# A nanobody interface with a DUF2849 protein

The target was a DUF2849 domain-containing protein from Rhodospirillales. Its binding site combined strands, helices and loops, with hydrophobic side chains lying among charged ones.

Target sequence: MKMSVQILTANRLGDGAVVYRAKAGGWTERLSESLLLATPENAAPVLAAAETPQASLEIVGPYLMPVDTRGGQIRPVETREFIRAQGPSVQFGNGHDVENTPLSLAG

Starting nanobody (VHH) sequence: QVQLVETGGGLVQPGGSLRLSCTASGFDFEYYMRTWYRQAPGKQRELVAVIAAIDDKQNYTDSVRGRFTISRDNTKNMVYLQMNSLKPEDTAVYYCNVNRAESWGQGTQVTVSS

All structures and outcomes described here were computed, not measured. Residues are numbered sequentially along each chain, without an antibody scheme. Each design was built from and compared with the best so far, termed the reference. Swaps were always in the binder, and the residues they touched belong to the target.

## CDR3 and neighbouring loops

The first design had glutamine in place of Arg100, which formed salt bridges with target Asp15 and Glu29, rested on Ala17 and lay near the like-charged Arg12. Predicted affinity was far lower. No reliable binding mode emerged, probably because a neutral amide could not replace the charge pairing.

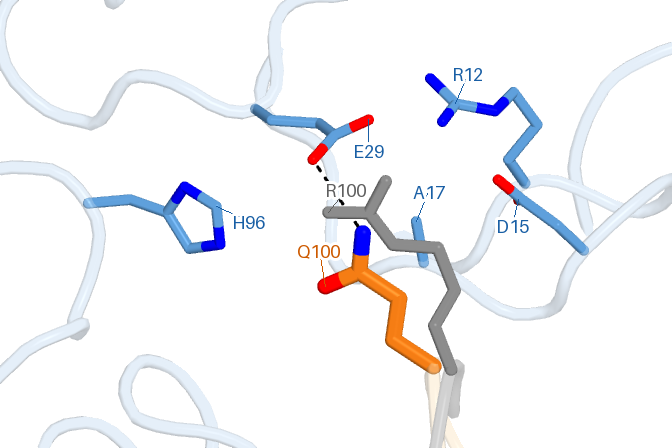
Glutamine in place of Arg100 near target Arg12, Asp15 and Glu29, with the old side chain gray, the new one orange and target residues blue. The close-ups each come from a single predicted structure, whose polar contacts are dashed; the description keeps to bonds found in a majority of the models.

Next came aspartate in place of Asn99, a hydrogen-bond partner of target Asn11 and the Arg84 backbone. The swap was predicted to be damaging, and the complex was uncertain. Aspartate lacks the amide's donor group, and its charge may have been unwelcome near target Asp15.

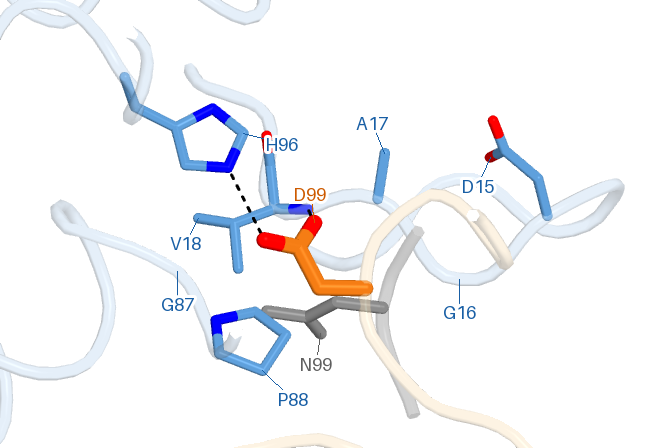
Aspartate in place of Asn99, with target Asp15, Gly16 and Ala17.

Valine in place of Ala101, which only grazed target Pro88, was expected to give a weaker binder. The nanobody could not be placed with confidence; perhaps the position had little room for a branched side chain.

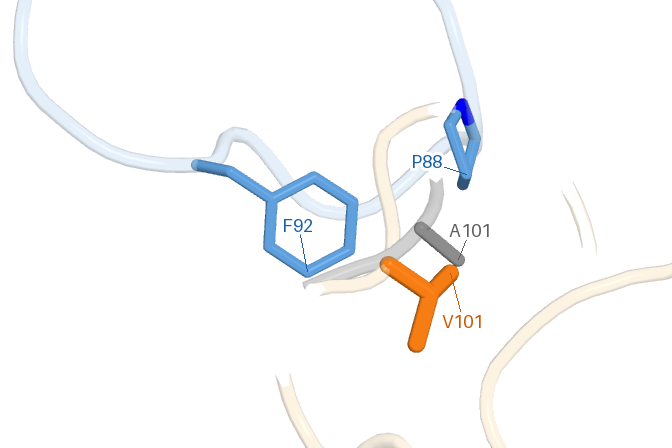
Valine in place of Ala101, beside target Pro88 and Phe92.

In CDR2, leucine in place of Ile54, which lay against target Tyr63 and Arg80, was predicted to be tolerated, leaving the reference unchanged. Leucine kept both contacts, suggesting that either isomer fitted, although binder Asn99 lost its hydrogen bond to target Asn11.

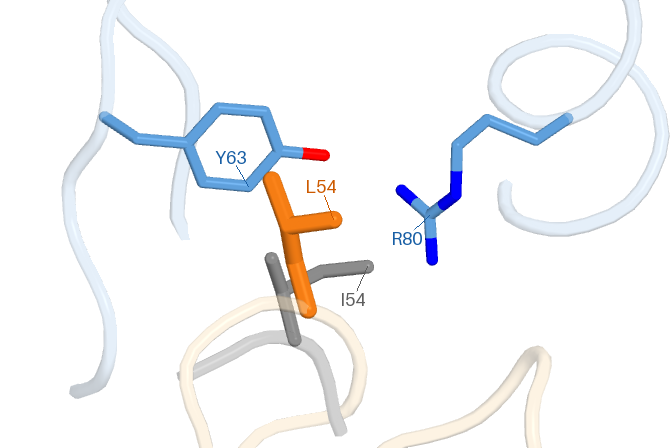
Leucine in place of Ile54, with target Tyr63 and Arg80.

One design combined proline in place of Asp28, alanine in place of Lys57 and glycine in place of Arg100. Asp28 had no stable partner, Lys57 brushed target Glu51 and Val60, and Arg100 held its two salt bridges. The result was far inferior by the score and gave no dependable complex. Losing arginine again seemed the likeliest cause, though the swaps were not separated.

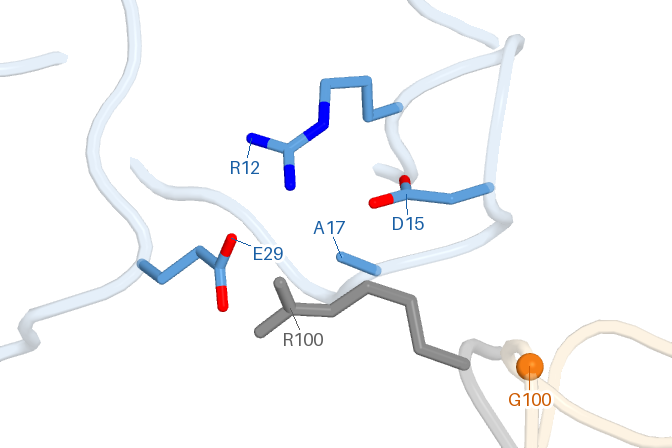
Glycine in place of Arg100, near target Asp15, Ala17 and Glu29.

Another carried phenylalanine in place of Tyr32, alanine in place of Lys57 and proline in place of Asn99. Tyr32 covered target Ile83, Arg84, Gly87 and Pro88, while Lys57 was peripheral and Asn99 made its two hydrogen bonds. Predicted affinity was higher, and this design became the reference. Phe32 kept the same partners, Ala57 remained marginal and Pro99 met target Gly16. Binder Arg100 exchanged its Glu29 salt bridge for a hydrogen bond to the target's Gln86 backbone, and binder Glu102 reached Ser89. Proline may have stiffened CDR3 usefully, but no single swap could be credited.

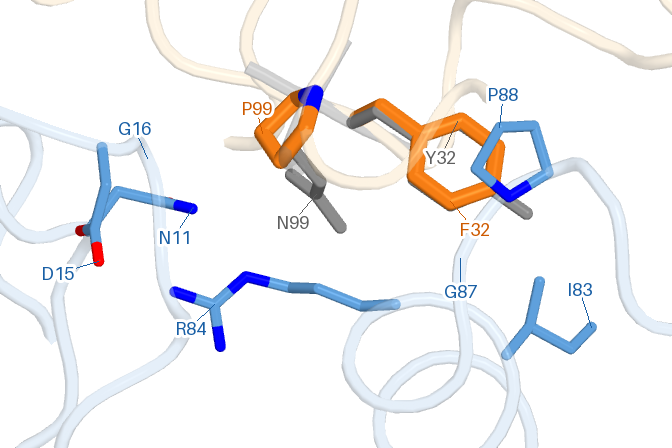
Phenylalanine in place of Tyr32 and proline in place of Asn99, with target Gly16, Ile83, Arg84 and Pro88.

## CDR1 and the target helix

Proline in place of Asp28, which still lacked a lasting contact, was then tried alone and was inferior by the score. Proline found no partner either, and CDR3 lost its Gln86 hydrogen bond and Ser89 contact on the target. The effect was presumably indirect, through the shape of CDR1.

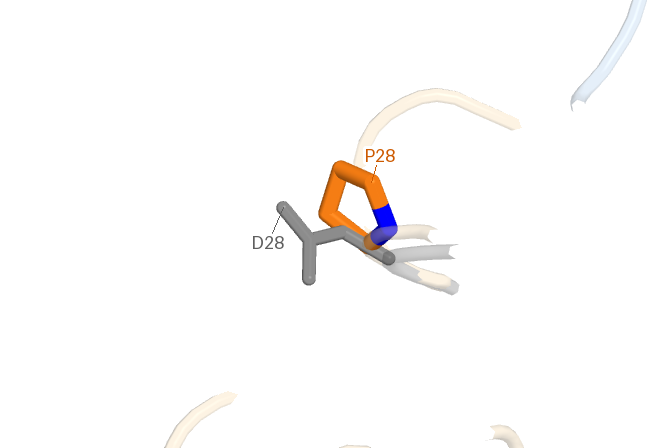
Proline in place of Asp28, with no target residue near enough to draw.

Arginine in place of Tyr31, whose ring leaned on target Arg80 and Ile83, was predicted to be severely damaging. No convincing complex formed. The swap removed aromatic packing and probably brought a positive charge close to target Arg80 and Arg84.

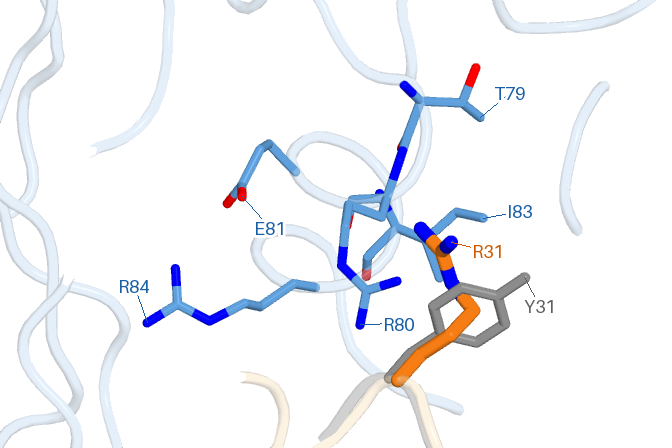
Arginine in place of Tyr31, overlaid on the earlier pose beside target Arg80, Ile83 and Arg84.

The following design had tryptophan in place of Tyr31, leucine in place of Phe32 and aspartate in place of Pro99. The two old rings shared target Ile83, and the proline touched Gly16. A much weaker binder was expected, and its orientation was unresolved. Aspartate had already been unfavourable at position 99, and reshaping both rings may have added to the cost.

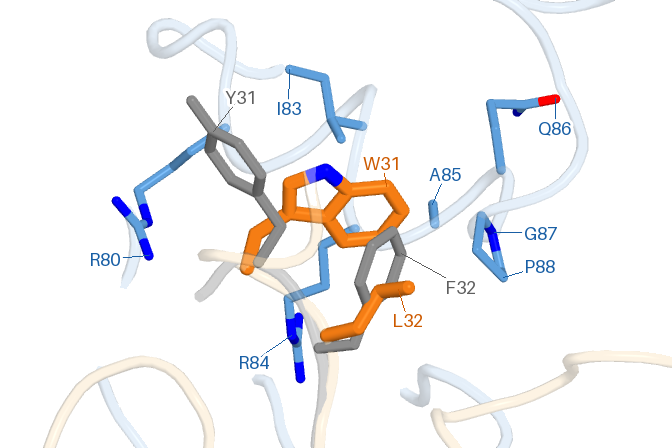
Tryptophan in place of Tyr31 and leucine in place of Phe32, overlaid on the earlier pose near target Arg80, Ile83 and Pro88.

Tyrosine in place of Phe27 was combined with isoleucine in place of Ala101 and alanine in place of Glu102. Phe27 and, faintly, Ala101 had touched target Pro88, while Glu102 met Ser89. Predicted affinity was much lower, with no trustworthy arrangement to inspect. Branching at position 101 was a plausible contributor, given the valine result.

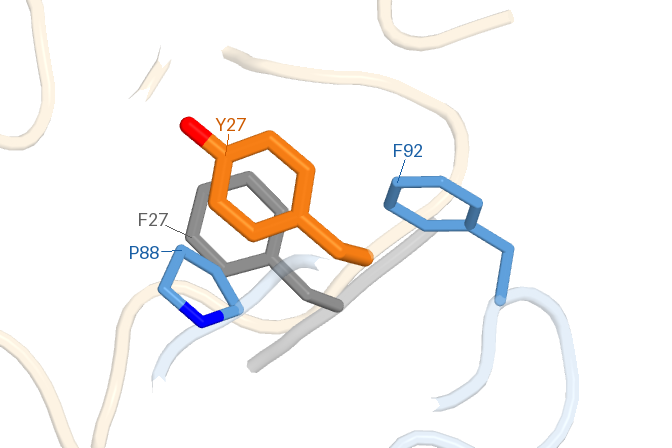
Tyrosine in place of Phe27, with target Pro88 and Phe92.

## CDR2 and the surface around target Pro88

The next swaps were glycine in place of Ala53, asparagine in place of Asp55 and serine in place of Ala101. The old residues made only glancing contacts: Ala53 with target Arg80, Asp55 with Gly61 and Pro62, and Ala101 with Pro88. The combination was predicted to be highly advantageous and became the reference. The nanobody shifted, Asn55 hydrogen-bonded to the target's Gly61 backbone, and Ser101 settled against Pro88. Binder Ile54 reached target Arg84, and binder Arg100 paired with Asp15. Asparagine can donate a hydrogen bond to a backbone carbonyl where aspartate cannot, which may explain part of the shared gain.

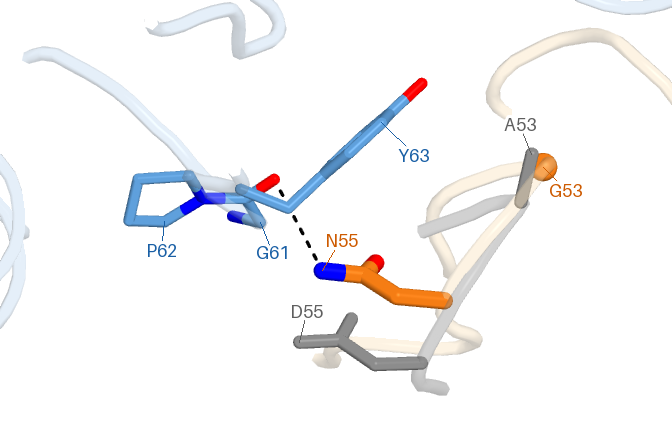
Asparagine in place of Asp55 and glycine in place of Ala53, with target Gly61, Pro62 and Tyr63.

Tyrosine in place of Phe27 then accompanied alanine in place of Tyr31 and aspartate in place of Gln58. In this reference Phe27 had no consistent partner, Tyr31 lay on target Arg80 and Ile83, and Gln58 skimmed Val60. The design was inferior by the score. Ala31 touched only Arg84, while Tyr27 and Asp58 made marginal contacts, pointing tentatively to the missing ring at position 31.

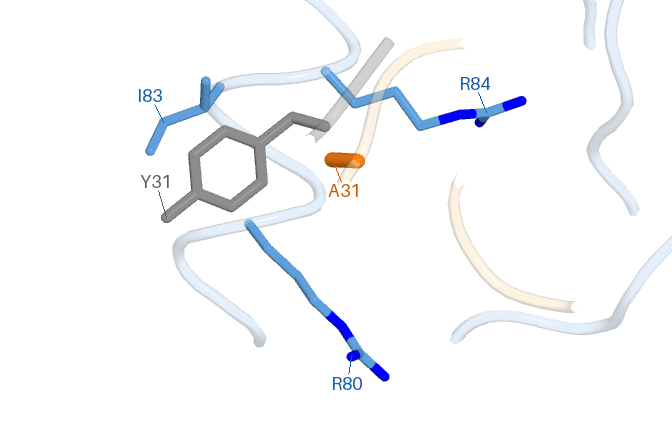
Alanine in place of Tyr31, beside target Arg80, Ile83 and Arg84.

Alanine in place of Phe32, proline in place of Val98 and aspartate in place of Ser101 altered residues that all contacted target Pro88; Phe32 also spanned Ile83, Arg84, Gly87 and Gln91. Predicted affinity was lower. In a displaced pose, Ala32 retained only Pro88 and the other two disengaged. New contacts from binder Phe27, Phe29 and Tyr31 apparently did not compensate.

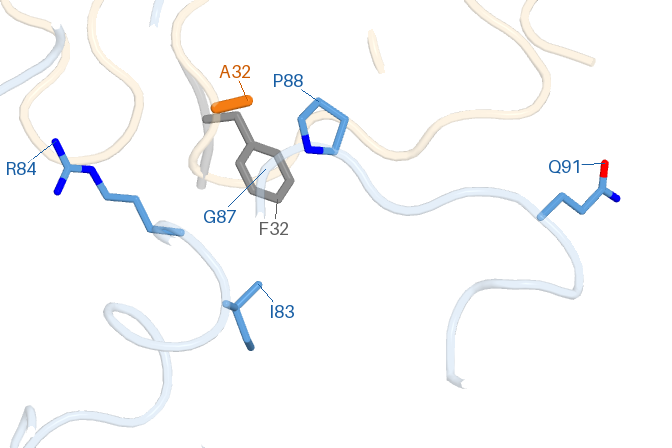
Alanine in place of Phe32, with target Ile83, Arg84, Gly87, Pro88 and Gln91.

Aromatic swaps followed: tyrosine in place of Val50, and phenylalanine in place of both Gln58 and Ser101. Val50 had sat against target Leu13 and Val60, Gln58 at the edge of Val60, and Ser101 on Pro88. This was expected to be a far weaker binder. Phe101 reached Gly87 and Pro88, but the nanobody moved, Tyr50 lost Leu13 and Phe58 had no stable contact. Binder Asn59 also lost its hydrogen bond to the target's Ser56 backbone. The added bulk may have prevented close seating.

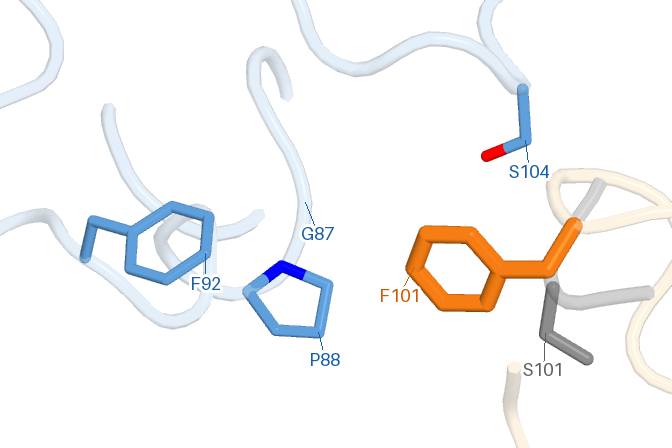
Phenylalanine in place of Ser101, near target Gly87, Pro88 and Phe92.

A further design had glycine in place of Asn55, leucine in place of Pro99 and arginine in place of Ser101, whose respective target partners were Gly61, Gly16 and Pro88. It was predicted to be strongly damaging. The pose changed, and although Leu99 touched Gly16 and Ala17, neither Gly55 nor Arg101 held a contact. The lost backbone hydrogen bond and the large residue at position 101 were both plausible causes.

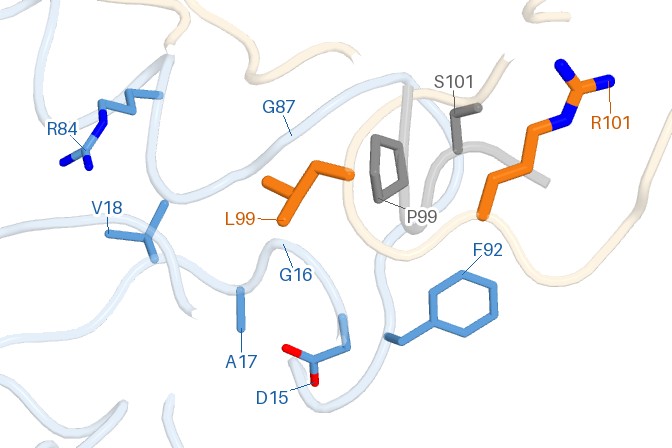
Leucine in place of Pro99 and arginine in place of Ser101, with target Gly16, Ala17 and Gly87.

## Positions in and around the CDR1 and CDR2 contacts

Threonine in place of Gln58, which lightly touched target Val60, left predicted affinity about the same and was not carried forward. Threonine made an equally faint contact, suggesting that this side chain contributed little.

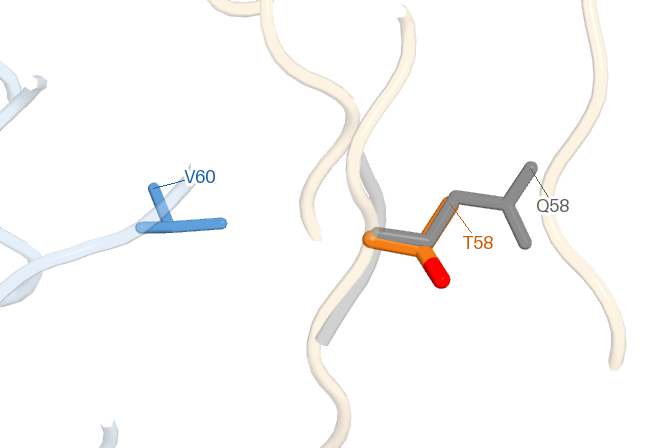
Threonine in place of Gln58, beside target Val60.

Methionine in place of Arg34, a CDR1 residue without a persistent target contact, was superior by the score and entered the reference. Methionine did not engage the target either. Elsewhere, binder Val2 regained target Pro88 and binder Asn55 added a hydrogen bond to the Pro62 backbone, while binder Ile54 and Arg100 lost links to Arg84 and Ser89, respectively. Direct contacts did not explain the gain, which may have come from packing within the nanobody.

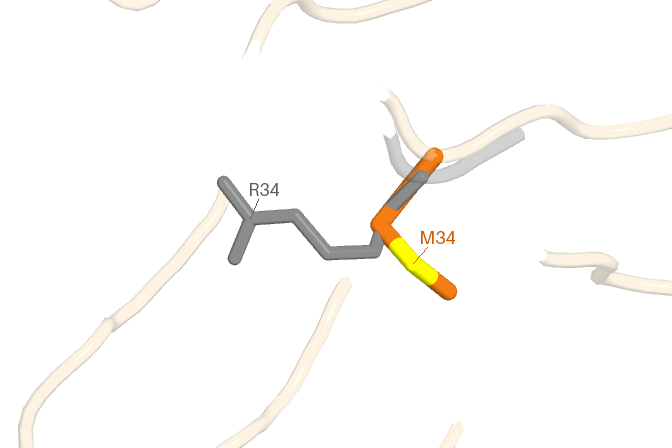
Methionine in place of Arg34, with no target residue near enough to draw.

Isoleucine in place of Phe27, serine in place of Tyr31 and leucine in place of Phe32 changed rings that together covered target Arg80, Ile83, Arg84, Gly87 and Pro88. A weaker binder was expected. Ile27 scarcely reached Pro88, Ser31 met only Arg84, and Leu32 kept Gly87 and Pro88. The smaller side chains seemingly covered too little of the helix.

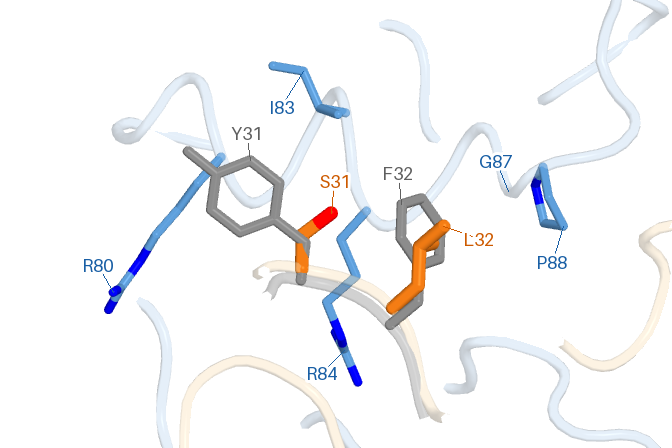
Leucine in place of Phe32 and serine in place of Tyr31, with target Arg80, Ile83, Arg84 and Pro88.

## The interface as a whole

The best design was the one that introduced Met34. It also carried Phe32, Gly53, Asn55, Ala57, Pro99 and Ser101, and its predicted affinity was far higher than that of the starting nanobody.

Final sequence: QVQLVETGGGLVQPGGSLRLSCTASGFDFEYFMMTWYRQAPGKQRELVAVIAGINDAQNYTDSVRGRFTISRDNTKNMVYLQMNSLKPEDTAVYYCNVPRSESWGQGTQVTVSS

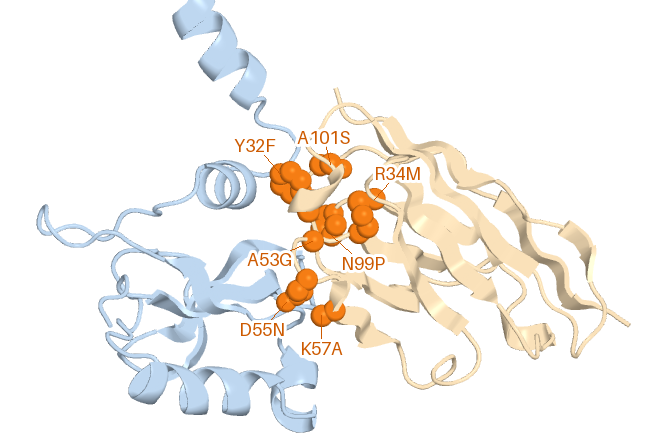
The final complex, with the target pale blue, the binder pale orange and side chains differing from the start as orange spheres.

The predictions favoured aromatic rings at binder positions 31 and 32 over the target surface from Arg80 to Pro88, with binder Val2, Phe27 and Val98 also gathered around that proline. In CDR3 they favoured arginine at 100, facing target Asp15, and a small residue at 101. In CDR2, aliphatic side chains suited position 50, against target Leu13 and Val60, and position 54, against Tyr63 and Arg80. Asparagine at 55, bonding to the target backbone, and proline at 99 were supported only in combinations, whereas methionine at 34 helped on its own. The predictions disfavoured removing Arg100 or the CDR1 rings, and introducing arginine at 31, proline at 28, aspartate at 99 or bulk at 101.